Researcher: The target is the DUF2141 domain-containing protein from a Flavobacteriaceae bacterium, and the binder is a nanobody.
Target sequence: MIRRVLPLIAFFTFSFSSYAQHTLRVEISGARDLIGEMSVAIYNQKDAFLDFKKVYKAKTQKVYNATNLLSFTNLEPGEYAIAVFHDANVNQKLDKNFLGIPKEALGFSIGKMKAFGPPTFEECKFVLDENKTIKIELSKW
Starting nanobody: DVQLVESGGGLVQPGGSLRLSCAASESISSILFMAWYRQGPGEQRELVAVILLFGRTIYADSVKGRFTISRDNAKNMVYLLMSNLRPEDTAVYYCNRLGGGPWGQGTQVTVSS

The two are predicted to dock like this:
């Protein structure tokens, strides 16, 4: 009697955590002058908020319309806050990414400009867990 | 995190003056908004004065015309010059960046006759 021993094949399953990346669209309204530049700064840290050296990502574009759309691709899931600066005169730049000086108008994700200062990071933060459009209204200050 | 150390508080009579100082552990030259806050006994911390990077200032109505905020970016200092002090200005005064960051211990200002 010949006993056949079957080889036991162990399958090791590896769980791969896929890091989803998302597109964030920023729709900006309330540009009163259709001139100059619009700067969008994304922050992902409370202690970095409104520090031009500690911006997570930024884009600047010329203003042609009362409503402006900017997109940021390949963002990881997380908490973000957005600040927008309108500089109608296109004067001095504050960093190597050419962020404008916020002289005329400011806007924020969720939060609003107060009578004598901006909102906090906590008041502006949102969770990016899918592709998202954030609407931001500029206000004079 | 920027560490902040407030100083210059004390006991003063009504109508007196004080100059508060805030020393930052890191450069403040890129921080758009710096501010002074105050907290009275049993009260919430409230905003008193704001200074922007290029010197524009904003004040709470209760201190307008009596308080002056200034900043020295080269020295990493923020100042609050308080004049014509009133008993209702009694509080712990804190400096901070607007929009976040850790709080210092503050400096006590007491205005009493």
């Amino acid at each position: 009697m010949i006993r056949r021993v079957l080889p036991l094949i162990a399958f090791f399953t590896f769980s791969f955590s896929s890091y989803a990346q998302h597109t964030l669209r920023v729709e900006i309204s309330g540009a009163r002058d259709l001139i100059g530049e619009m700067s969008v700064a994304i922050y992902n840290q409370k202690d970095a908020f409104l520090d031009f050296k500690k911006v997570y990502k930024a884009k600047t574009q010329k203003v042609y319309n009362a409503t402006n759309l900017l997109s940021f691709t390949n963002l990881e899931p997380g908490e973000y806050a957005i600040a927008v600066f309108h500089d109608a005169n296109v004067n001095q730049k504050l960093d190597k990414n050419f962020l404008g000086i916020p002289k005329e108008a400011l806007g924020f994700s969720i939060g609003k400009m107060k009578a004598f200062g901006p909102p906090t990071f906590e008041e502006c933060k949102f969770v990016l867990d899918e592709n998202k459009t954030i609407k931001i209204e500029l206000s004079k200050w | 995190d920027v560490q902040l150390v407030e100083s210059g508080g004390g006991l003063v009579q009504p109508g007196g003056s004080l100059r508060l100082s805030c020393a930052a552990s890191e450069s403040i030259s890129s921080i758009l908004f710096m501010a002074w806050y105050r907290q009275g006994p049993g009260e919430q911390r409230e905003l008193v004065a704001v200074i922007l990077l290029f010197g524009r200032t904003i004040y709470a109505d209760s201190v307008k015309g009596r308080f002056t905020i200034s900043r020295d970016n080269a020295k990493n200092m923020v100042y609050l010059l308080m004049s014509n002090l009133r008993p209702e200005d009694t509080a712990v005064y804190y400096c901070n960046r607007l929009g976040g960051g850790p709080w210092g211990q503050g400096t006590q200002v007491t205005v009493s006759s």
Residues are numbered sequentially along each chain, so the nanobody numbers follow no antibody scheme. How does the starting design sit?

Modeller: Structures and verdicts on binding are all computed here; nothing has been measured. In the model, the nanobody's first loop, CDR1, lies along target loop residues 49 to 53. Binder S30 hydrogen-bonds to target D51 and pairs backbone to backbone with target F52, while binder L32 does the same with target L50. Binder F33 reaches a greasy pocket formed by target L50, L106, M113, P118 and W141. From CDR2, binder V50, L52, R56 and I58 cover target F116 and W141, and binder L53 rests on target F52. In CDR3, binder R97 hydrogen-bonds to the target backbone at D47 and F49, and L98 touches target P118. One blemish is binder D1, which sits near target D47 with the same negative charge.

Researcher: The first round is S30->R + I31->L + F54->Y: two neighbours in CDR1 and one CDR2 residue without steady target contact. What happens?

Modeller: The triple mutant is a far poorer predicted binder, so the starting design remains the working design. S30 had its bonds to target D51 and F52, and I31 lay against D51. With the mutations, the model settles on no trustworthy pose, so the new contacts can't be read and no single mutation can be blamed.

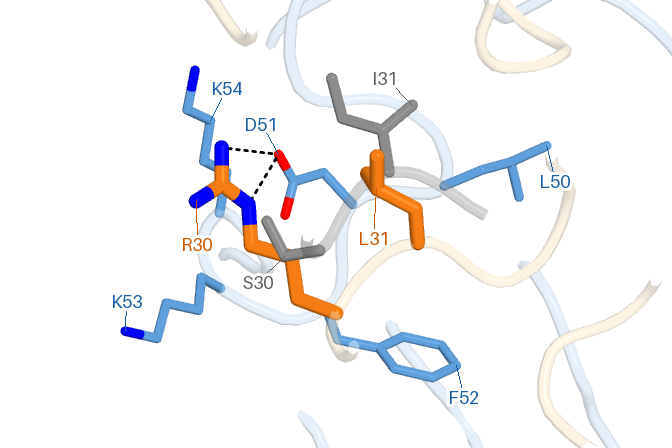
S30->R + I31->L near target L50, D51, F52, K53 and K54, with old side chains in gray, new ones in orange and target residues in blue. Here and below, any dashes link polar atoms that lie close in one sampled model; only those that persist from model to model count as bonds in the text.

Researcher: Next is L53->W in CDR2, where leucine rests on target F52. Does a large aromatic ring do better?

Modeller: No, this is a poorer predicted binder, and the mutation is dropped. The tryptophan keeps target F52 and adds F98 and I101, and binder L32 also gains contacts. The contacts don't explain the loss; perhaps the bulkier ring fits at some cost they don't show.

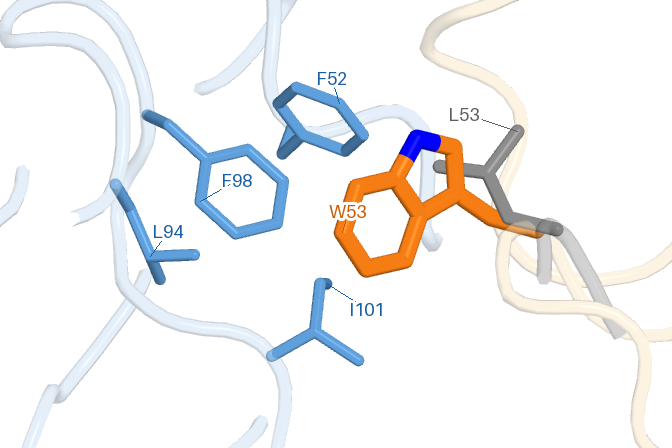
L53->W beside target F52, L94, F98 and I101.

Researcher: At the same position, what about L53->I, which keeps the size and greasiness but changes the branching?

Modeller: It is about as good a predicted binder as the working design, which stays unchanged. Isoleucine holds the same contact with target F52, and binder L32 picks up target F85. The likely reason for the tie is that one compact greasy side chain has replaced another.

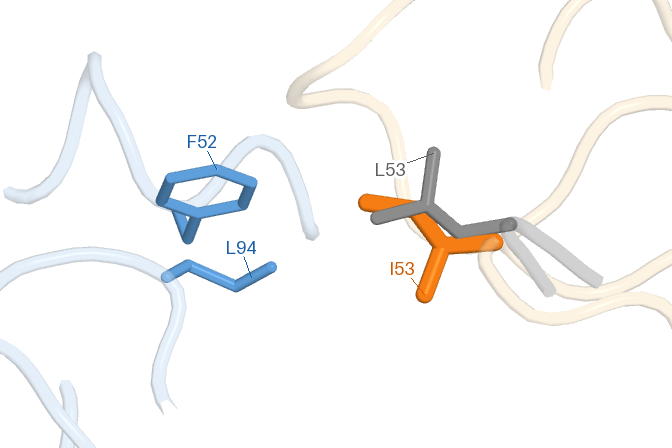
L53->I beside target F52 and L94.

Researcher: Moving to CDR3, G100->A adds a single methyl group where glycine has no steady target contact. Does it matter?

Modeller: Hardly: the prediction puts the two designs level, and G100 stays. The alanine only grazes target K46. Binder L32 shifts from target F52 to L50 and F85, which seems to be an even trade.

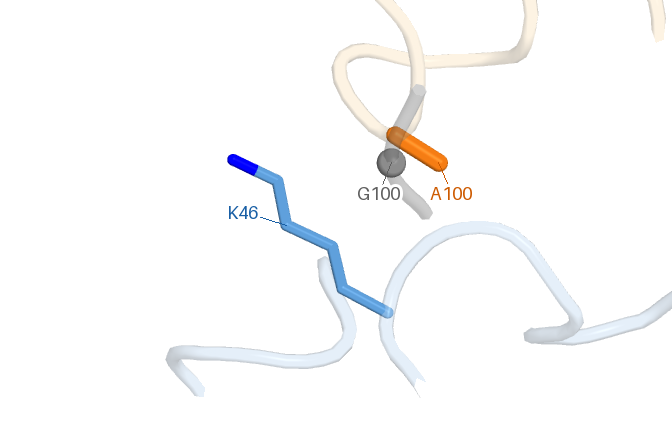
G100->A near target K46.

Researcher: Now S30->K alone. It puts a long, positively charged side chain where serine bonds to target D51 and F52. How does it fare?

Modeller: It makes a far poorer predicted binder, and S30 is kept. Again the model finds no pose it can trust, so the contacts can't say how the lysine fails. On charge alone, target D51 might have welcomed it, but target K53 and K54 are close by and would repel it.

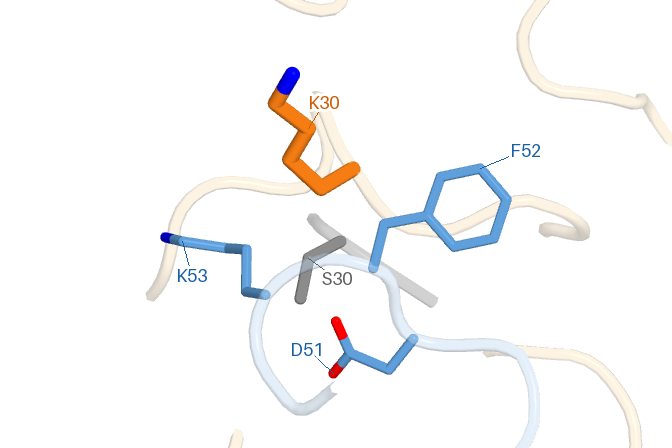
S30->K near target D51, F52 and K53.

Researcher: The next round spans all three loops: I31->F + L52->I + R97->Y. I31 lies on target D51, L52 on target W141, and R97 bonds to the target backbone. What is the result?

Modeller: The combination is predicted to bind far less well, and none of it is carried forward. No reliable pose emerges. Tyrosine has no positive charge and is shorter than arginine, so the bonds to D47 and F49 may be lost, but three mutations arrived together and the blame can't be assigned.

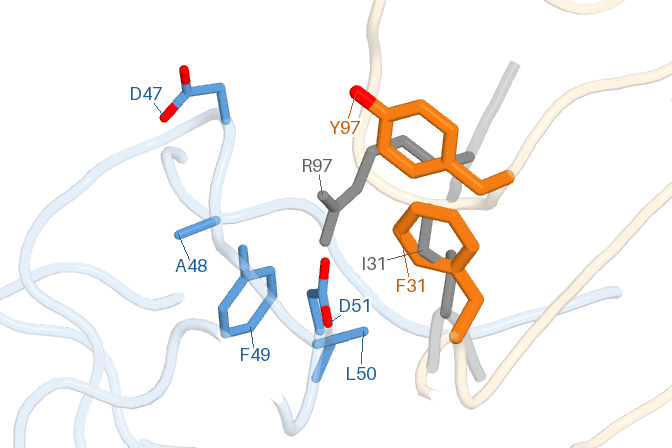
I31->F + R97->Y near target D47, A48, F49, L50 and D51.

Researcher: F54->P is in CDR2. The phenylalanine there has no steady partner on the target. What does proline do?

Modeller: It gives a better predicted binder, and P54 joins the working design. Proline makes only slight contact with target I101, while binder L32 now also touches target L50. Those changes are small and don't fully account for the gain. One possible reason is that a large greasy ring with nothing to hold has gone.

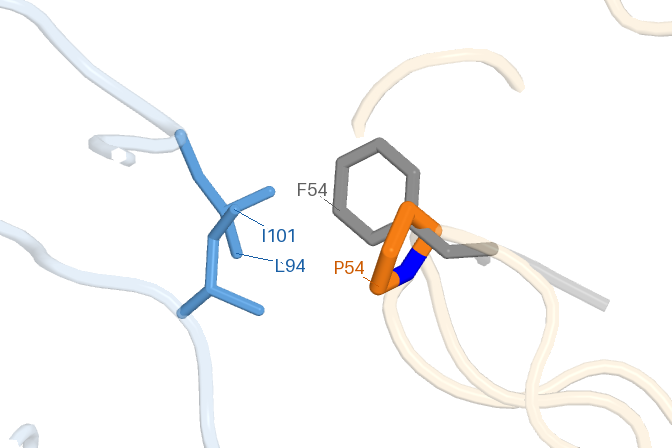
F54->P near target L94 and I101.

Researcher: With P54 in place, I58->K swaps a greasy CDR2 residue on target W141 for a charged one. Does the contact survive?

Modeller: It does, and the mutant is a better predicted binder, so K58 is carried forward too. Lysine still lies against target W141. A plausible reason is that its long carbon chain covers the ring much as isoleucine did, while its positive charge is compatible with an aromatic neighbour.

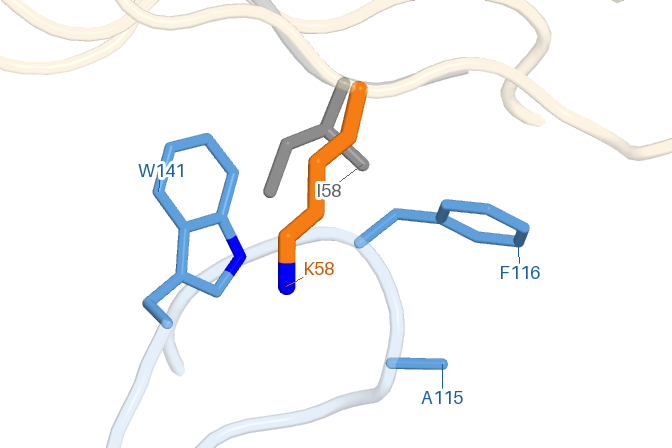
I58->K near target A115, F116 and W141.

Researcher: S30->K comes up again, now on the design carrying P54 and K58. Does the new background change the verdict?

Modeller: The verdict is the same: a far poorer predicted binder, so S30 stays. This time the pose can be read. Lysine keeps the backbone pairing with target F52 and the contacts with F52 and K53, but the hydrogen bond to target D51 is gone. Elsewhere, binder R56 loses its bond to the backbone of target K103, and L52 loses target P102. Placing a positive charge against target K53 is a likely part of the problem.

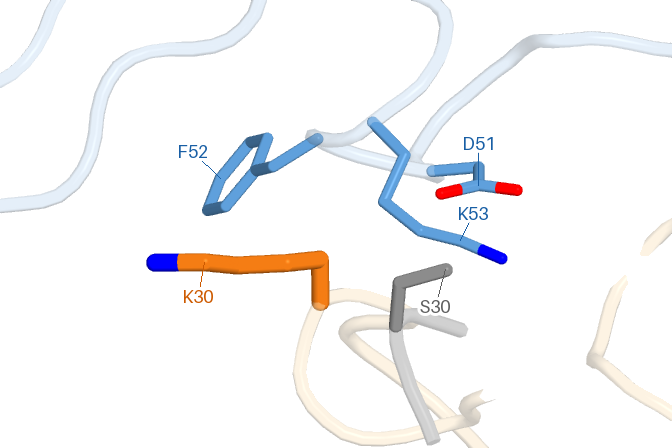
S30->K on the updated design, near target D51, F52 and K53.

Researcher: The next round is F33->T + K58->Y + Y59->R. F33 fills the greasy pocket, K58 lies on target W141, and Y59 only brushes target F116. How does the set do?

Modeller: Predicted binding falls a long way, and the working design keeps F33, K58 and Y59. Threonine holds on to target P118 but gives up L50, L106 and W141. Tyrosine at 58 moves to target A115 and F116, leaving W141, and R59 has no steady contact. Losing a large aromatic side chain from a greasy pocket is the likeliest cause, though this round can't separate it from the other two mutations.

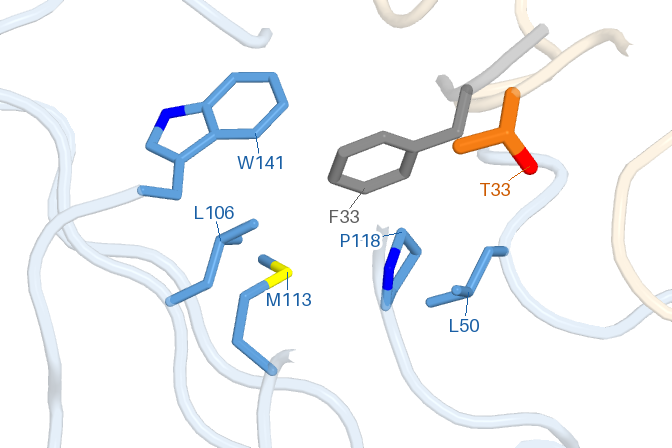
F33->T in the pocket of target L50, L106, M113, P118 and W141.

Researcher: Another three-part round: L32->E + R56->K + L98->I. L32 touches target L50 and F85, R56 lies on target K103 and W141, and L98 meets target P118. What comes out?

Modeller: The triple mutant is a better predicted binder, and all three mutations enter the working design. E32 keeps the backbone pairing with target L50 and the contacts with L50 and F85, and adds a salt bridge to target K103. K56 stays on W141 and now bonds to its backbone, instead of to that of K103. I98 still meets P118. The new pairing of opposite charges is the most obvious gain, but the three mutations were never tested apart.

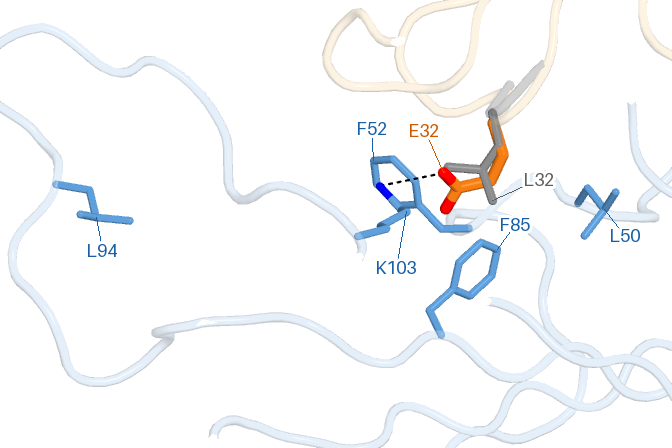
L32->E near target L50, F52, F85, L94 and K103.

Researcher: Back to CDR2 with L53->N, which puts a small polar side chain over target F52. Is that tolerated?

Modeller: Not well: this is a poorer predicted binder, and L53 is kept. The hydrogen bond from the binder's own backbone at 53 to target K103 survives, but the contact with target F52 disappears. A polar asparagine probably makes a weaker partner for that aromatic ring than leucine does.

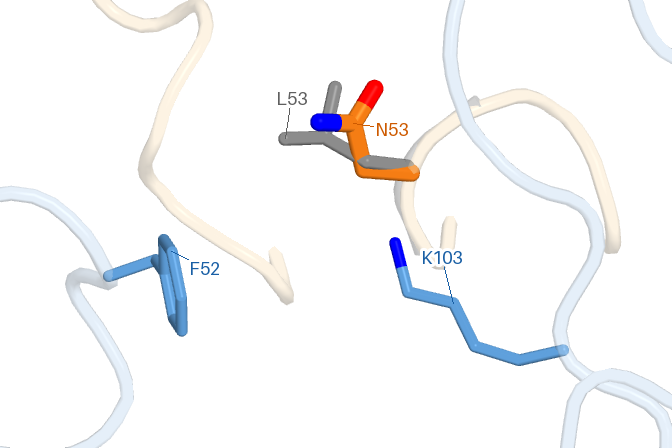
L53->N near target F52 and K103.

Researcher: Then Y59->A + R97->Y + G99->E. Y59 grazes target F116, R97 bonds to the backbone of target D47, and G99 sits lightly by target K46 and T120. What does the model say?

Modeller: It calls the result a draw, so the working design is unchanged. Y97 loses the bond to D47, while E99 forms a salt bridge with target K114. A59 grazes F116 just as tyrosine did, and binder F33 drops target L106. The new salt bridge may offset the losses, but the mutations came together, so that is only a guess.

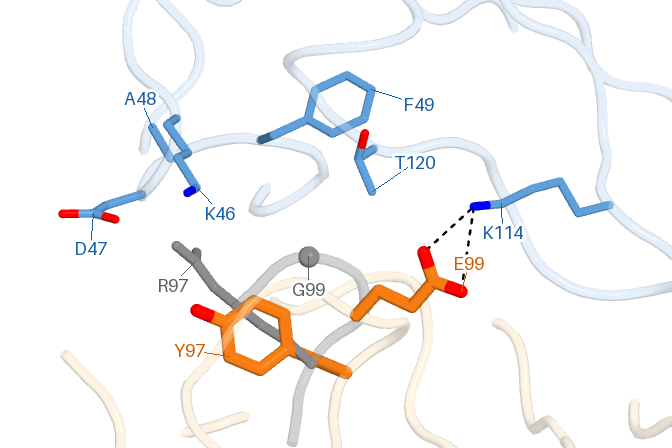
R97->Y + G99->E near target K46, D47, A48, F49, K114 and T120.

Researcher: Position 32 now holds the glutamate paired with target K103. What about E32->W?

Modeller: Tryptophan there gives a poorer predicted binder, and E32 stays. The ring keeps the backbone pairing with target L50 and touches more greasy residues, adding F52 and L106 to L50 and F85. What it can't keep is the salt bridge to K103, and losing that charge pairing is the likely cost.

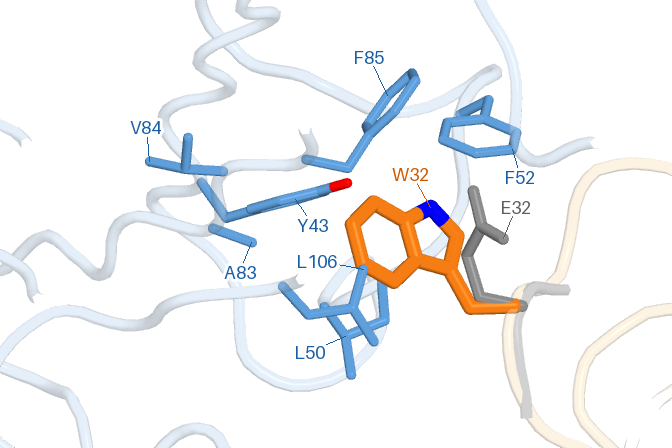
E32->W near target Y43, L50, F52, A83, V84, F85 and L106.

Researcher: V50->L adds a little greasy bulk in CDR2, against target F116 and W141. Any effect?

Modeller: Nothing to separate them: the mutant and the working design are about equal as predicted binders, and V50 stays. Leucine holds both F116 and W141, as one greasy side chain standing in for another might. Binder L53 also gains target L99, without a visible benefit.

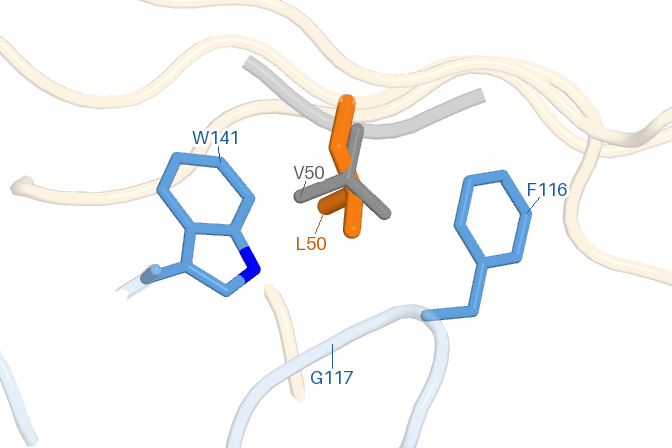
V50->L near target F116, G117 and W141.

Researcher: Y59->R now stands alone, at the position that only brushes target F116. Does the charge hurt?

Modeller: It doesn't seem to; predicted binding is about the same, and Y59 is retained. Arginine grazes F116 as lightly as tyrosine did, so there is little contact to lose. That makes R59 a less likely culprit in the earlier round with F33->T and K58->Y.

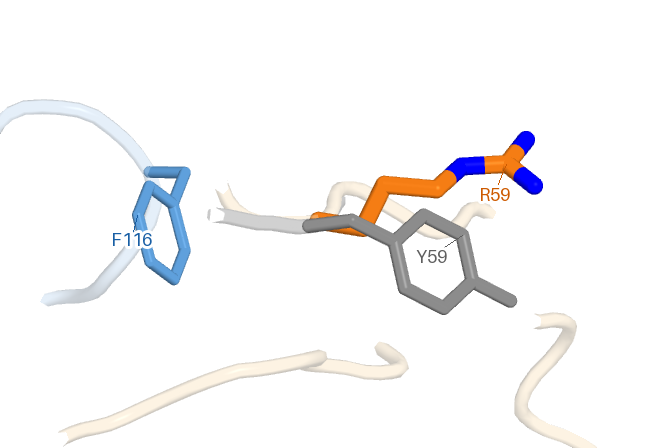
Y59->R near target F116.

Researcher: One more idea for position 53: L53->E, a negative charge near target K103. Does it pay off as it may have at position 32?

Modeller: It doesn't: this is a poorer predicted binder, and L53 remains. Glutamate touches target P102 and K103 and bonds to the K103 backbone, but gives up target F52. Binder F33 also loses L106. The likely reason is that a charged side chain can't replace leucine's greasy contact with F52.

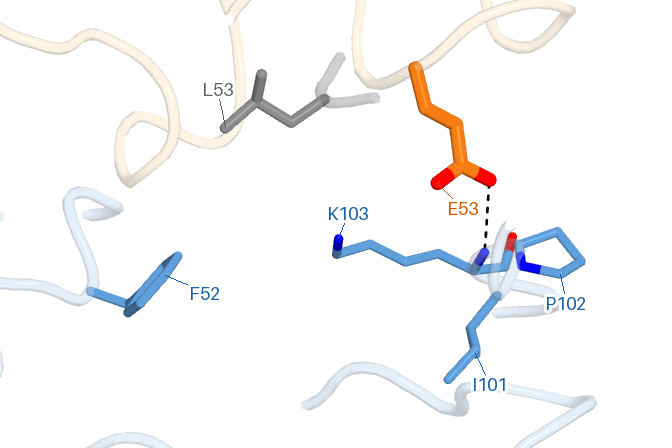
L53->E near target F52, I101, P102 and K103.

Researcher: So which design comes out on top, and how does it differ from the start?

Modeller: The best is the working design as it now stands, with L32->E + F54->P + R56->K + I58->K + L98->I. It is a far better predicted binder than the starting nanobody, and its modelled interface is confident. Whether it binds in reality is unknown.
Final nanobody: DVQLVESGGGLVQPGGSLRLSCAASESISSIEFMAWYRQGPGEQRELVAVILLPGKTKYADSVKGRFTISRDNAKNMVYLLMSNLRPEDTAVYYCNRIGGGPWGQGTQVTVSS

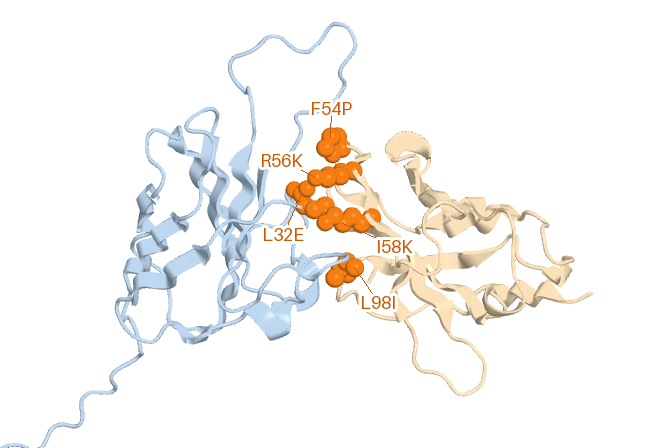
The whole final complex, with the target in pale blue, the binder in pale orange and the side chains that differ from the start as orange spheres.

Researcher: What does this target want from a binder?

Modeller: The predictions favor a small, neutral residue at binder position 30, beside target D51 and K53. Serine holds there, lysine alone fails badly twice, and arginine fails in company. At 53 they favor a compact greasy side chain on target F52: leucine and isoleucine tie, while tryptophan, asparagine and glutamate all do worse.

At 32, glutamate suits target K103 and beats tryptophan, though its advantage over leucine was seen only alongside two other mutations. At 33, a large aromatic residue looks right for the pocket around target L106, P118 and W141, but its one replacement, threonine, was also tested in company.

Near target W141, lysine at 58 improves on isoleucine, and lysine at 56 is at least compatible with a good design. Position 50 accepts valine or leucine against target F116 and W141. Proline is preferred to phenylalanine at 54, for reasons the contacts leave unclear. Positions 59 and 100 tolerate the changes tried on their own, so they offer room for other needs.

The things to avoid are extra positive charge beside target K53, polar or charged side chains over target F52, and giving up a charge pair for more greasy surface. More contacts alone don't promise a better predicted binder, as both tryptophans show.